Q: The target is elongation factor Ts from Chloroflexota.

Target sequence: MAVDVKLVRDLRDQTGAGIMDCKEALEKSDGDMEKAIQALREKGVASATKRVGKDTNEGVIETYLHTGGRVGAMVELGCETDFVARTEEFRKLAHDICMQVAAMGPVYVEADEIEEGDDRPPAQIVLMLQPYIKNNSSSVGEMVRELAGKVGENIKVVRFTRLAVGE

Starting minibinder: GPLTPAERRRYEELLMGTFGAHAAAQKGNDEPYLETVEELASSPDPRARRAAEAFEAIDDDDELFDALMRIFGLDRDNQ

Structure prediction before any mutation:
């Protein structure tokens, strides 16, 4: 008996997960949308590791500009397909990372970019290692990997810039 | 005047803790909210007390974040 196509589409639209994964999750959850979402989240954590290193040729550029215009940030958040790039969850993560950059002032995206002689704690200067402003028990990197697992695509913070008046 | 590096680090931590408690409350976990309000409102630091007022008054993510950046001086020149 086929799973309700409307529910599969709704789950895909909400989560960005692959169509077959959404169908399987709904079948195992007997059509319970909340259980299907949770199942996809749990499965996605395991699969995110397999996609590290995949090219991210799609994505968005998002911004945060503090009221008054004295500090701002731009972030390029990459993914594999335009479908994921257009989702609300992907764009909100990109915006939240802009807020992270503006407030926490990272210097590098990844730890392997740290220049010789830079002895500052990596958790302060490496974006992917900073505690995430919306979940301080997880790093920015962990939140990016969590979304990547959920949507079934590699997601990468490609680059950022921070500008502040008087720097 | 401008924040020292140590002061800036402290305010970054306060902003992160405050905004994190806000995000947790939006997900239905109100315990960090009460702890944060009490800590900020009882602080000898007037910036922390103003942050408590903003935290209680503002529900919108972007609006609260903007307010905290201003209250803690993180929107001003550092160093």
């Amino acid at each position: 008996m086929a799973v309700d196509v409307k529910l599969v589409r709704d789950l895909r639209d909400q989560t960005g997960a692959g169509i077959m994964d959404c169908k399987e999750a709904l079948e195992k959850s007997d059509g319970d949308m909340e259980k299907a979402i949770q199942a996809l989240r749990e499965k996605g954590v395991a699969s995110a590791t397999k996609r590290v290193g995949k090219d991210t040729n799609e994505g968005v550029i998002e911004t945060y500009l503090h009221t008054g215009g004295r500090v701002g940030a731009m972030v390029e958040l990459g993914c594999e397909t335009d479908f994921v790039a257009r989702t609300e969850e992907f764009r909100k993560l990109a915006h939240d990372i802009c807020m992270q950059v503006a407030a926490m002032g990272p210097v590098y995206v990844e730890a392997d970019e740290i220049e010789e002689g830079d002895d500052r704690p990596p958790a302060q200067i490496v974006l992917m290692l900073q505690p995430y402003i919306k979940n301080n028990s997880s790093s920015v990197g962990e939140m990016v990997r969590e979304l990547a697992g959920k949507v079934g695509e590699n997601i990468k913070v490609v680059r950022f810039t921070r500008l502040a008046v008087g720097e | 005047g401008p924040l020292t590096p140590a002061e800036r680090r402290r305010y970054e931590e306060l902003l992160m803790g405050t905004f994190g408690a806000h995000a947790a409350a939006q997900k239905g976990n109100d315990e960090p909210y009460l702890e944060t309000v009490e800590e900020l409102a009882s602080s000898p630091d007037p910036r922390a007390r103003r942050a408590a007022e903003a935290f209680e008054a503002i529900d919108d993510d972007d609006e609260l974040f903007d307010a905290l950046m201003r209250i803690f001086g993180l929107d001003r020149d550092n160093q």

All structures and binding effects here are computed predictions, not experimental measurements.

The first variant is D66->T. In the binder's fourth helix, D66 hydrogen-bonds to target Y64 and T67 and rests against Y64 and H66. What happens?

A: Predicted affinity decreases sharply, and the binder has no reliable placement on the target. Threonine is uncharged and branches close to the backbone, so it may be unable to replace aspartate's interactions in this sequence.

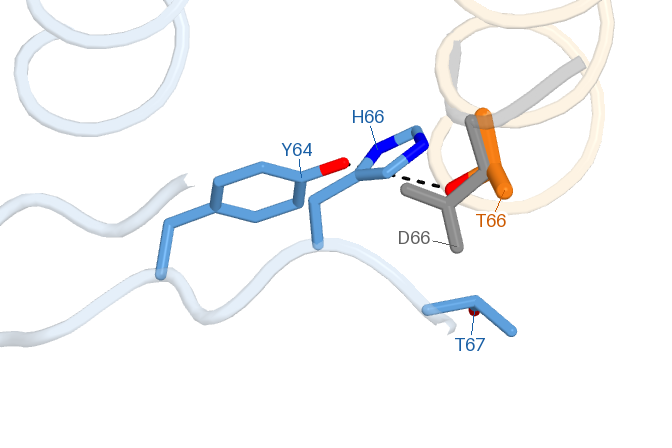
D66->T beside target Y64, H66 and T67, with the old side chain gray, the new one orange and target residues blue. The close-ups each come from a single predicted structure, whose polar contacts are dashed; the text goes by what most predictions agree on, which may be fewer bonds.

Q: What about G20->A in the first helix, where glycine shares a backbone hydrogen bond with target I133?

A: Predicted affinity is essentially unchanged, so the parent sequence keeps glycine. Alanine makes the same bond, which needs no side chain.

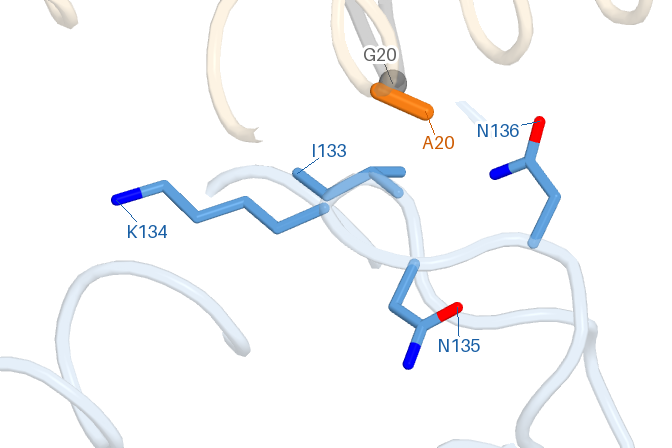
G20->A with target I133, K134, N135 and N136.

Q: Binder F65 lies against target Y64, M99 and A103. How does F65->L fare?

A: It leaves predicted affinity about level and is not adopted. Leucine touches the same residues, suggesting that this hydrophobic patch does not require an aromatic ring. Next door, binder D66 lets go of target Y64 and gains hydrogen bonds to H66 and the T67 backbone.

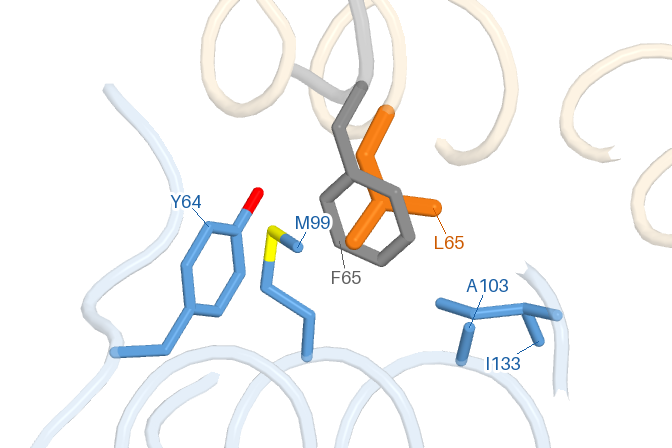
F65->L among target Y64, M99, A103 and I133.

Q: Suppose M69->R, L74->K and D77->E come together. Binder M69 covers target A102 and A103, while loop residues L74 and D77 only graze target R162 and E167, respectively.

A: There is a large decrease in predicted affinity, with no dependable model of the complex. Arginine may bring charge onto a nonpolar surface, and the other substitutions sit near like charges, but their effects cannot be separated.

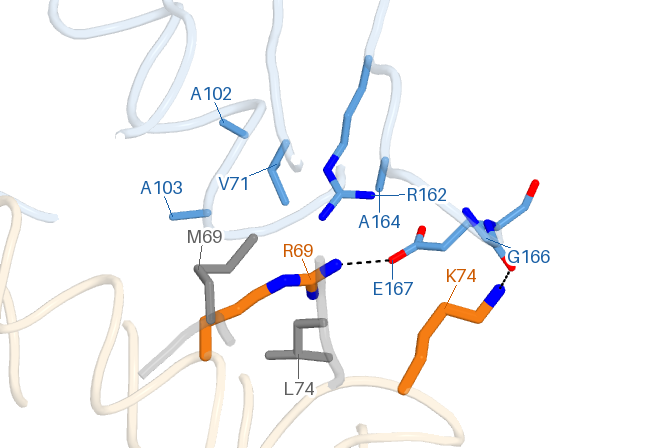
M69->R and L74->K near target V71, A102, A103, R162 and E167.

Q: And D62->S, L74->F and D75->N? Binder D62 and D75 hydrogen-bond to target H95 and H66, respectively, and L74 brushes target R162.

A: Predicted affinity decreases steeply, and the binding geometry becomes uncertain. Altering both histidine partners could be responsible, though the bulkier loop residue may contribute too.

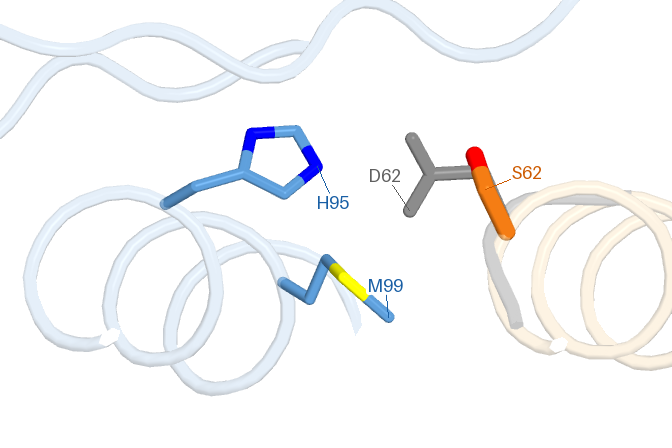
D62->S overlaid on the parent's pose, with target H95 and M99.

Q: What comes of R9->T, M16->F and D66->V? Binder R9 skims target Q124, M16 nestles against target M104, P131 and N136, and D66 bonds to target Y64 and T67.

A: The combination greatly decreases predicted affinity and yields no trustworthy complex. Valine's side chain cannot hydrogen-bond, and a rigid ring may fit poorly where flexible methionine sat. Either is a plausible cause.

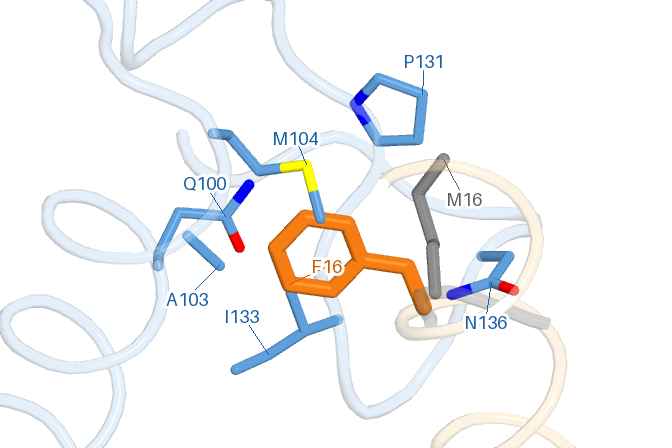
M16->F overlaid on the parent's pose, near target M104, P131, I133 and N136.

Q: Another variant of the starting design joins E12->K, F65->L and D66->T. Binder E12 touches target M104, F65 occupies the hydrophobic patch, and D66 engages target Y64, H66 and T67. What is the result?

A: Predicted affinity increases, and this becomes the parent sequence. K12 stays against target M104 and adds a hydrogen bond to its backbone, as lysine can donate to a carbonyl. L65 holds the patch, while T66 bonds to target Y64 and leans on H66. Binder D61, D62 and M69 gain contacts with target M99, Y64 and V71, respectively. Since D66->T alone is harmful and F65->L alone is neutral, the substitutions seem to depend on one another.

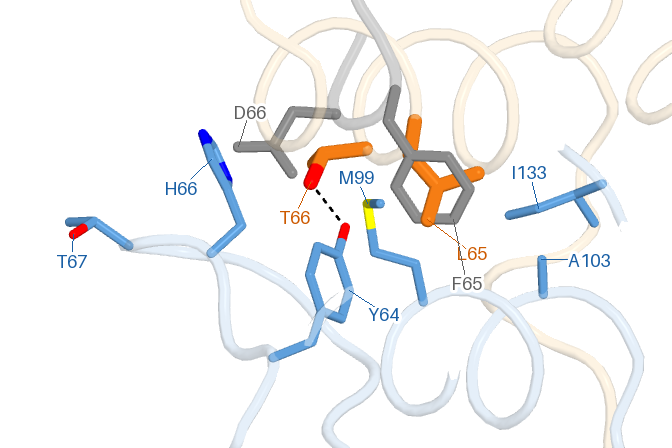
F65->L and D66->T with target Y64, H66, T67, M99, A103 and I133.

Q: What does G20->A do in this parent, where glycine still bonds to the backbone of target I133?

A: This time predicted affinity increases, and alanine is carried forward. The backbone bond persists and binder M16 loses contact with target N136, which hardly explains the gain. Alanine favors helices more than glycine does, and that may matter only in the adjusted interface.

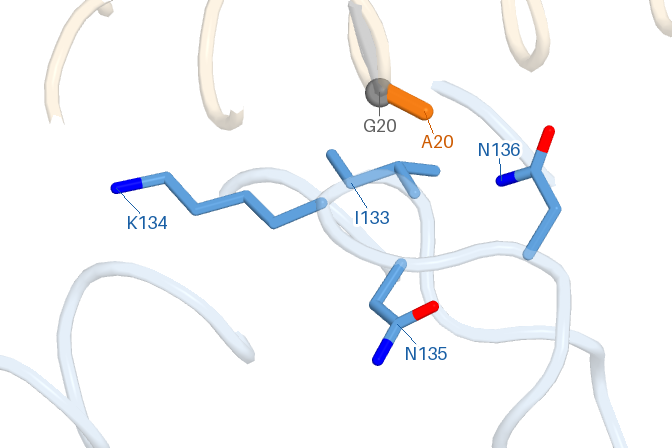
G20->A alongside target I133, K134, N135 and N136.

Q: Consider K12->E, L15->A and L65->I. In this parent's model, binder K12 and L15 lightly touch target A103 and M104, and L65 sits on target Y64, M99 and A103.

A: Predicted affinity decreases heavily, with no convincing docked arrangement. The variant reverses a charge, trims a hydrophobic side chain and moves a branch closer to the helix backbone. Any of these could disturb the fit.

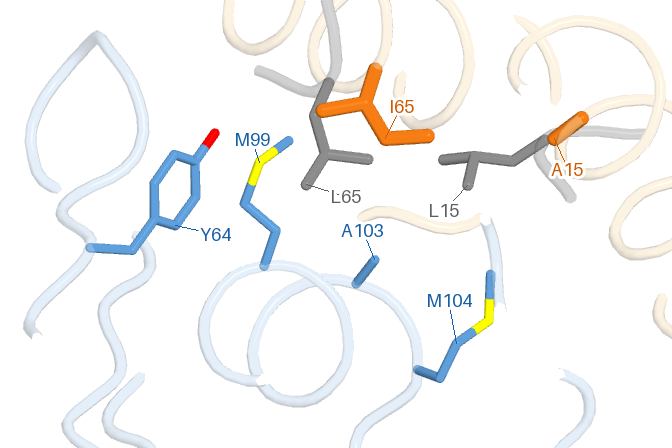
L65->I and L15->A with target Y64, M99, A103 and M104.

Q: Binder L34, in the second helix, has no consistent contact with the target. What follows from L34->D?

A: An increase in predicted affinity follows, so D34 joins the parent sequence. Aspartate makes no lasting target contact either, so the contacts offer no explanation. An indirect effect on the binder's fold or overall charge is possible.

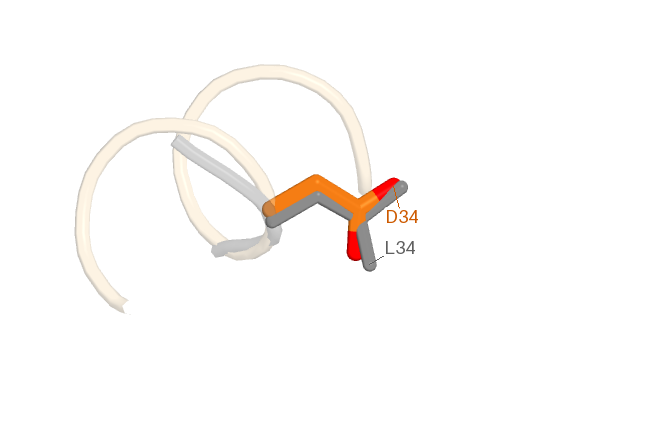
L34->D, with no target residue near enough to draw.

Q: How about F19->R? This first-helix phenylalanine presses against target M99, I133 and K134.

A: Predicted affinity decreases drastically, and no clear binding mode emerges. The ring probably suits the nonpolar surface of methionine and isoleucine, whereas arginine would put a positive charge there, next to target K134.

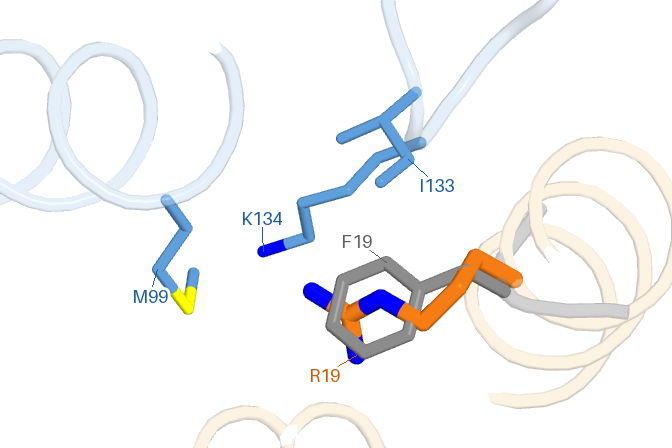
F19->R facing target M99, I133 and K134.

Q: Take K12->N, L65->I and L74->N. Binder K12 bonds to the target's M104 backbone, L65 fills the hydrophobic patch, and L74 just reaches target R162.

A: Together they decrease predicted affinity severely, leaving the binder's position unresolved. Asparagine may be too short to replace lysine, and isoleucine may have the wrong shape for the patch. Both variants containing I65 fare badly, but both also replace K12, so neither isolates the cause.

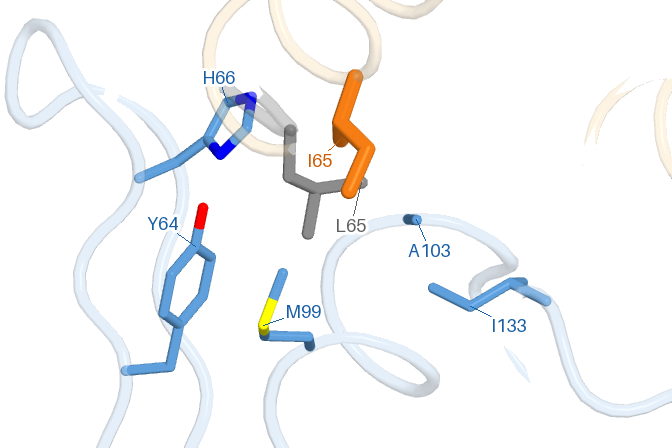
L65->I amid target Y64, H66, M99, A103 and I133.

Q: What if L65->F alone restores the original residue against target Y64, M99 and A103?

A: Predicted affinity decreases by a wide margin. Phenylalanine touches the same residues, but binder K12 loses its bond to target M104 and binder D61 leaves target M99, while binder M69 and D75 gain contacts with target H66. The larger ring seems to shift the interface. Although the two residues are interchangeable in the starting design, this parent favors leucine.

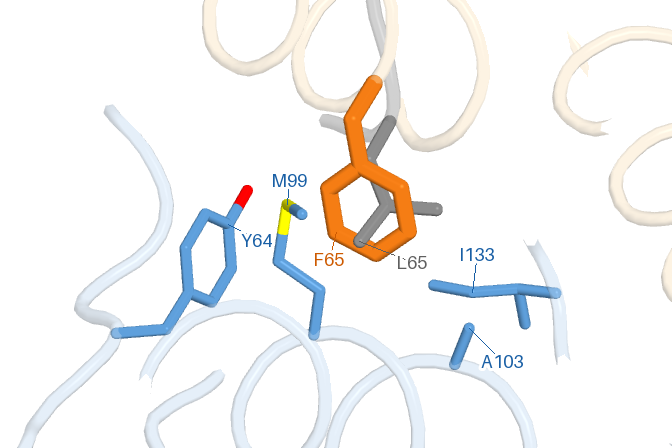
L65->F against target Y64, M99, A103 and I133.

Q: Binder D62 hydrogen-bonds to target H95 and touches Y64. What does D62->W do?

A: It causes a large decrease in predicted affinity. Tryptophan contacts both residues but lacks the hydrogen bond. Binder A20 also loses its backbone bond to target I133, and binder L65 parts from target A103, so the added bulk may displace both helices.

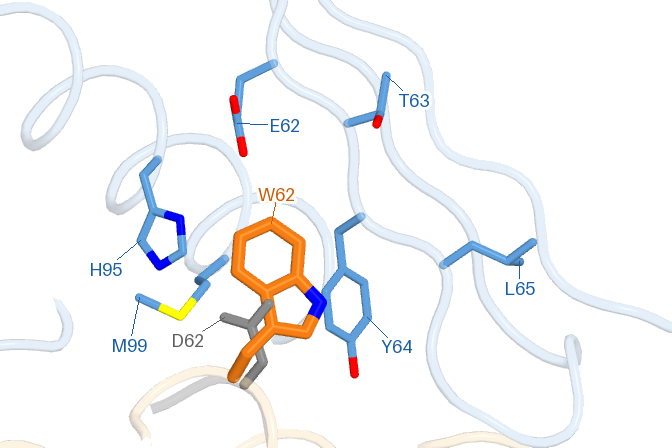
D62->W near target Y64, H95 and M99.

Q: And F19->Y, A23->P and R70->S? Binder F19 meets target M99, I133 and K134, A23 also touches K134, and binder R70 has no regular target partner.

A: Predicted affinity decreases strongly, and the complex cannot be modelled with confidence. Proline may disrupt the first helix, or tyrosine's hydroxyl may be unwelcome on a nonpolar surface. Their separate costs are unknown.

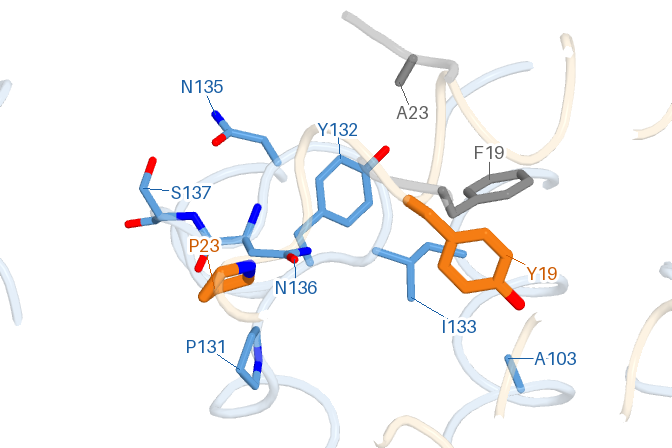
F19->Y and A23->P overlaid on the parent's pose, near target P131, Y132, I133 and N135.

Q: What about K12->H, given that lysine lies along target M104 and bonds to its backbone?

A: Predicted affinity decreases, though less than in the other losses. Histidine still touches target M104 but bonds to the backbone of A103 instead. Lysine's longer reach or steadier positive charge may suit this site better.

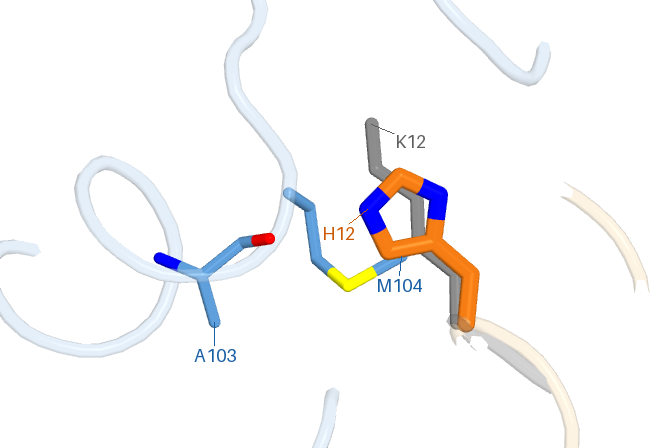
K12->H beside target A103 and M104.

Q: Binder D61 forms salt bridges with target K92 and K134 and touches M99, but also sits near the target's negatively charged D96. How does D61->Q turn out?

A: The decrease in predicted affinity is large. Glutamine manages only a hydrogen bond to target K134. Attraction to the lysines apparently outweighs any repulsion from D96.

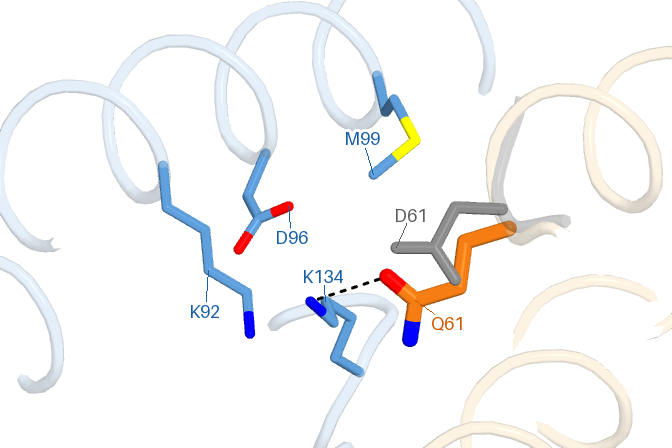
D61->Q with target K92, D96, M99 and K134.

Q: What happens with F19->M, A20->G and L65->F? Binder F19 spans target M99, I133 and K134, A20 bonds to the I133 backbone, and L65 covers target Y64, M99 and A103.

A: Predicted affinity decreases greatly. M19 reaches only target I133, G20 keeps the backbone bond, and F65 adds target I133 to its partners. Binder K12 again loses its bond to target M104. L65->F is very costly alone, so the part played by the other substitutions is unclear.

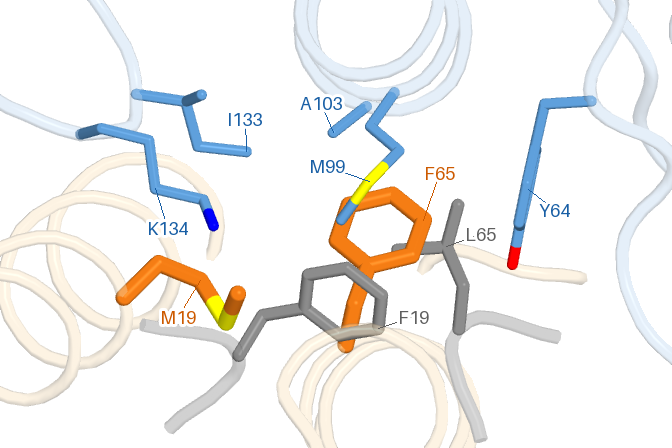
L65->F and F19->M with target Y64, M99, A103, I133 and K134.

Q: Which design comes out best overall?

A: The one carrying E12->K, G20->A, L34->D, F65->L and D66->T. Its predicted affinity is far above that of the starting design, and its interface is modelled with confidence.

Final sequence: GPLTPAERRRYKELLMGTFAAHAAAQKGNDEPYDETVEELASSPDPRARRAAEAFEAIDDDDELLTALMRIFGLDRDNQ

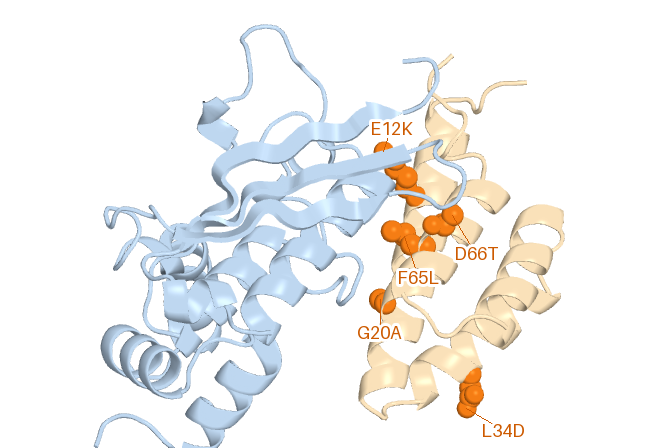
The final complex, with the target pale blue, the binder pale orange and side chains that differ from the start as orange spheres.

Q: What does this target want from a binder?

A: The predictions favor two helices sharing a hydrophobic surface around target M99, A103, M104 and I133. On the first helix, that means aromatic F19, with M16 alongside, and a long hydrogen-bond donor, K12, reaching the target's M104 backbone. Small, helix-friendly A20 suits the backbone bond to target I133.

On the fourth helix, they favor leucine at 65 beside nonpolar M69, bordered by short polar side chains: negatively charged D61 for target K92 and K134, D62 for target H95, and T66 for target Y64. T66 succeeds only in designs that also carry K12 and L65. Away from the interface, binder D34 helps for reasons that remain unclear.

The predictions argue against positive charge at binder position 19, neutralizing 61, and large rings at 62 or, in the improved design, 65. Arginine at 69, isoleucine at 65 and proline at 23 are also suspect, although they appear only in combinations. Positions 20, 65 and 66 show that a substitution's predicted value can change with the sequence around it.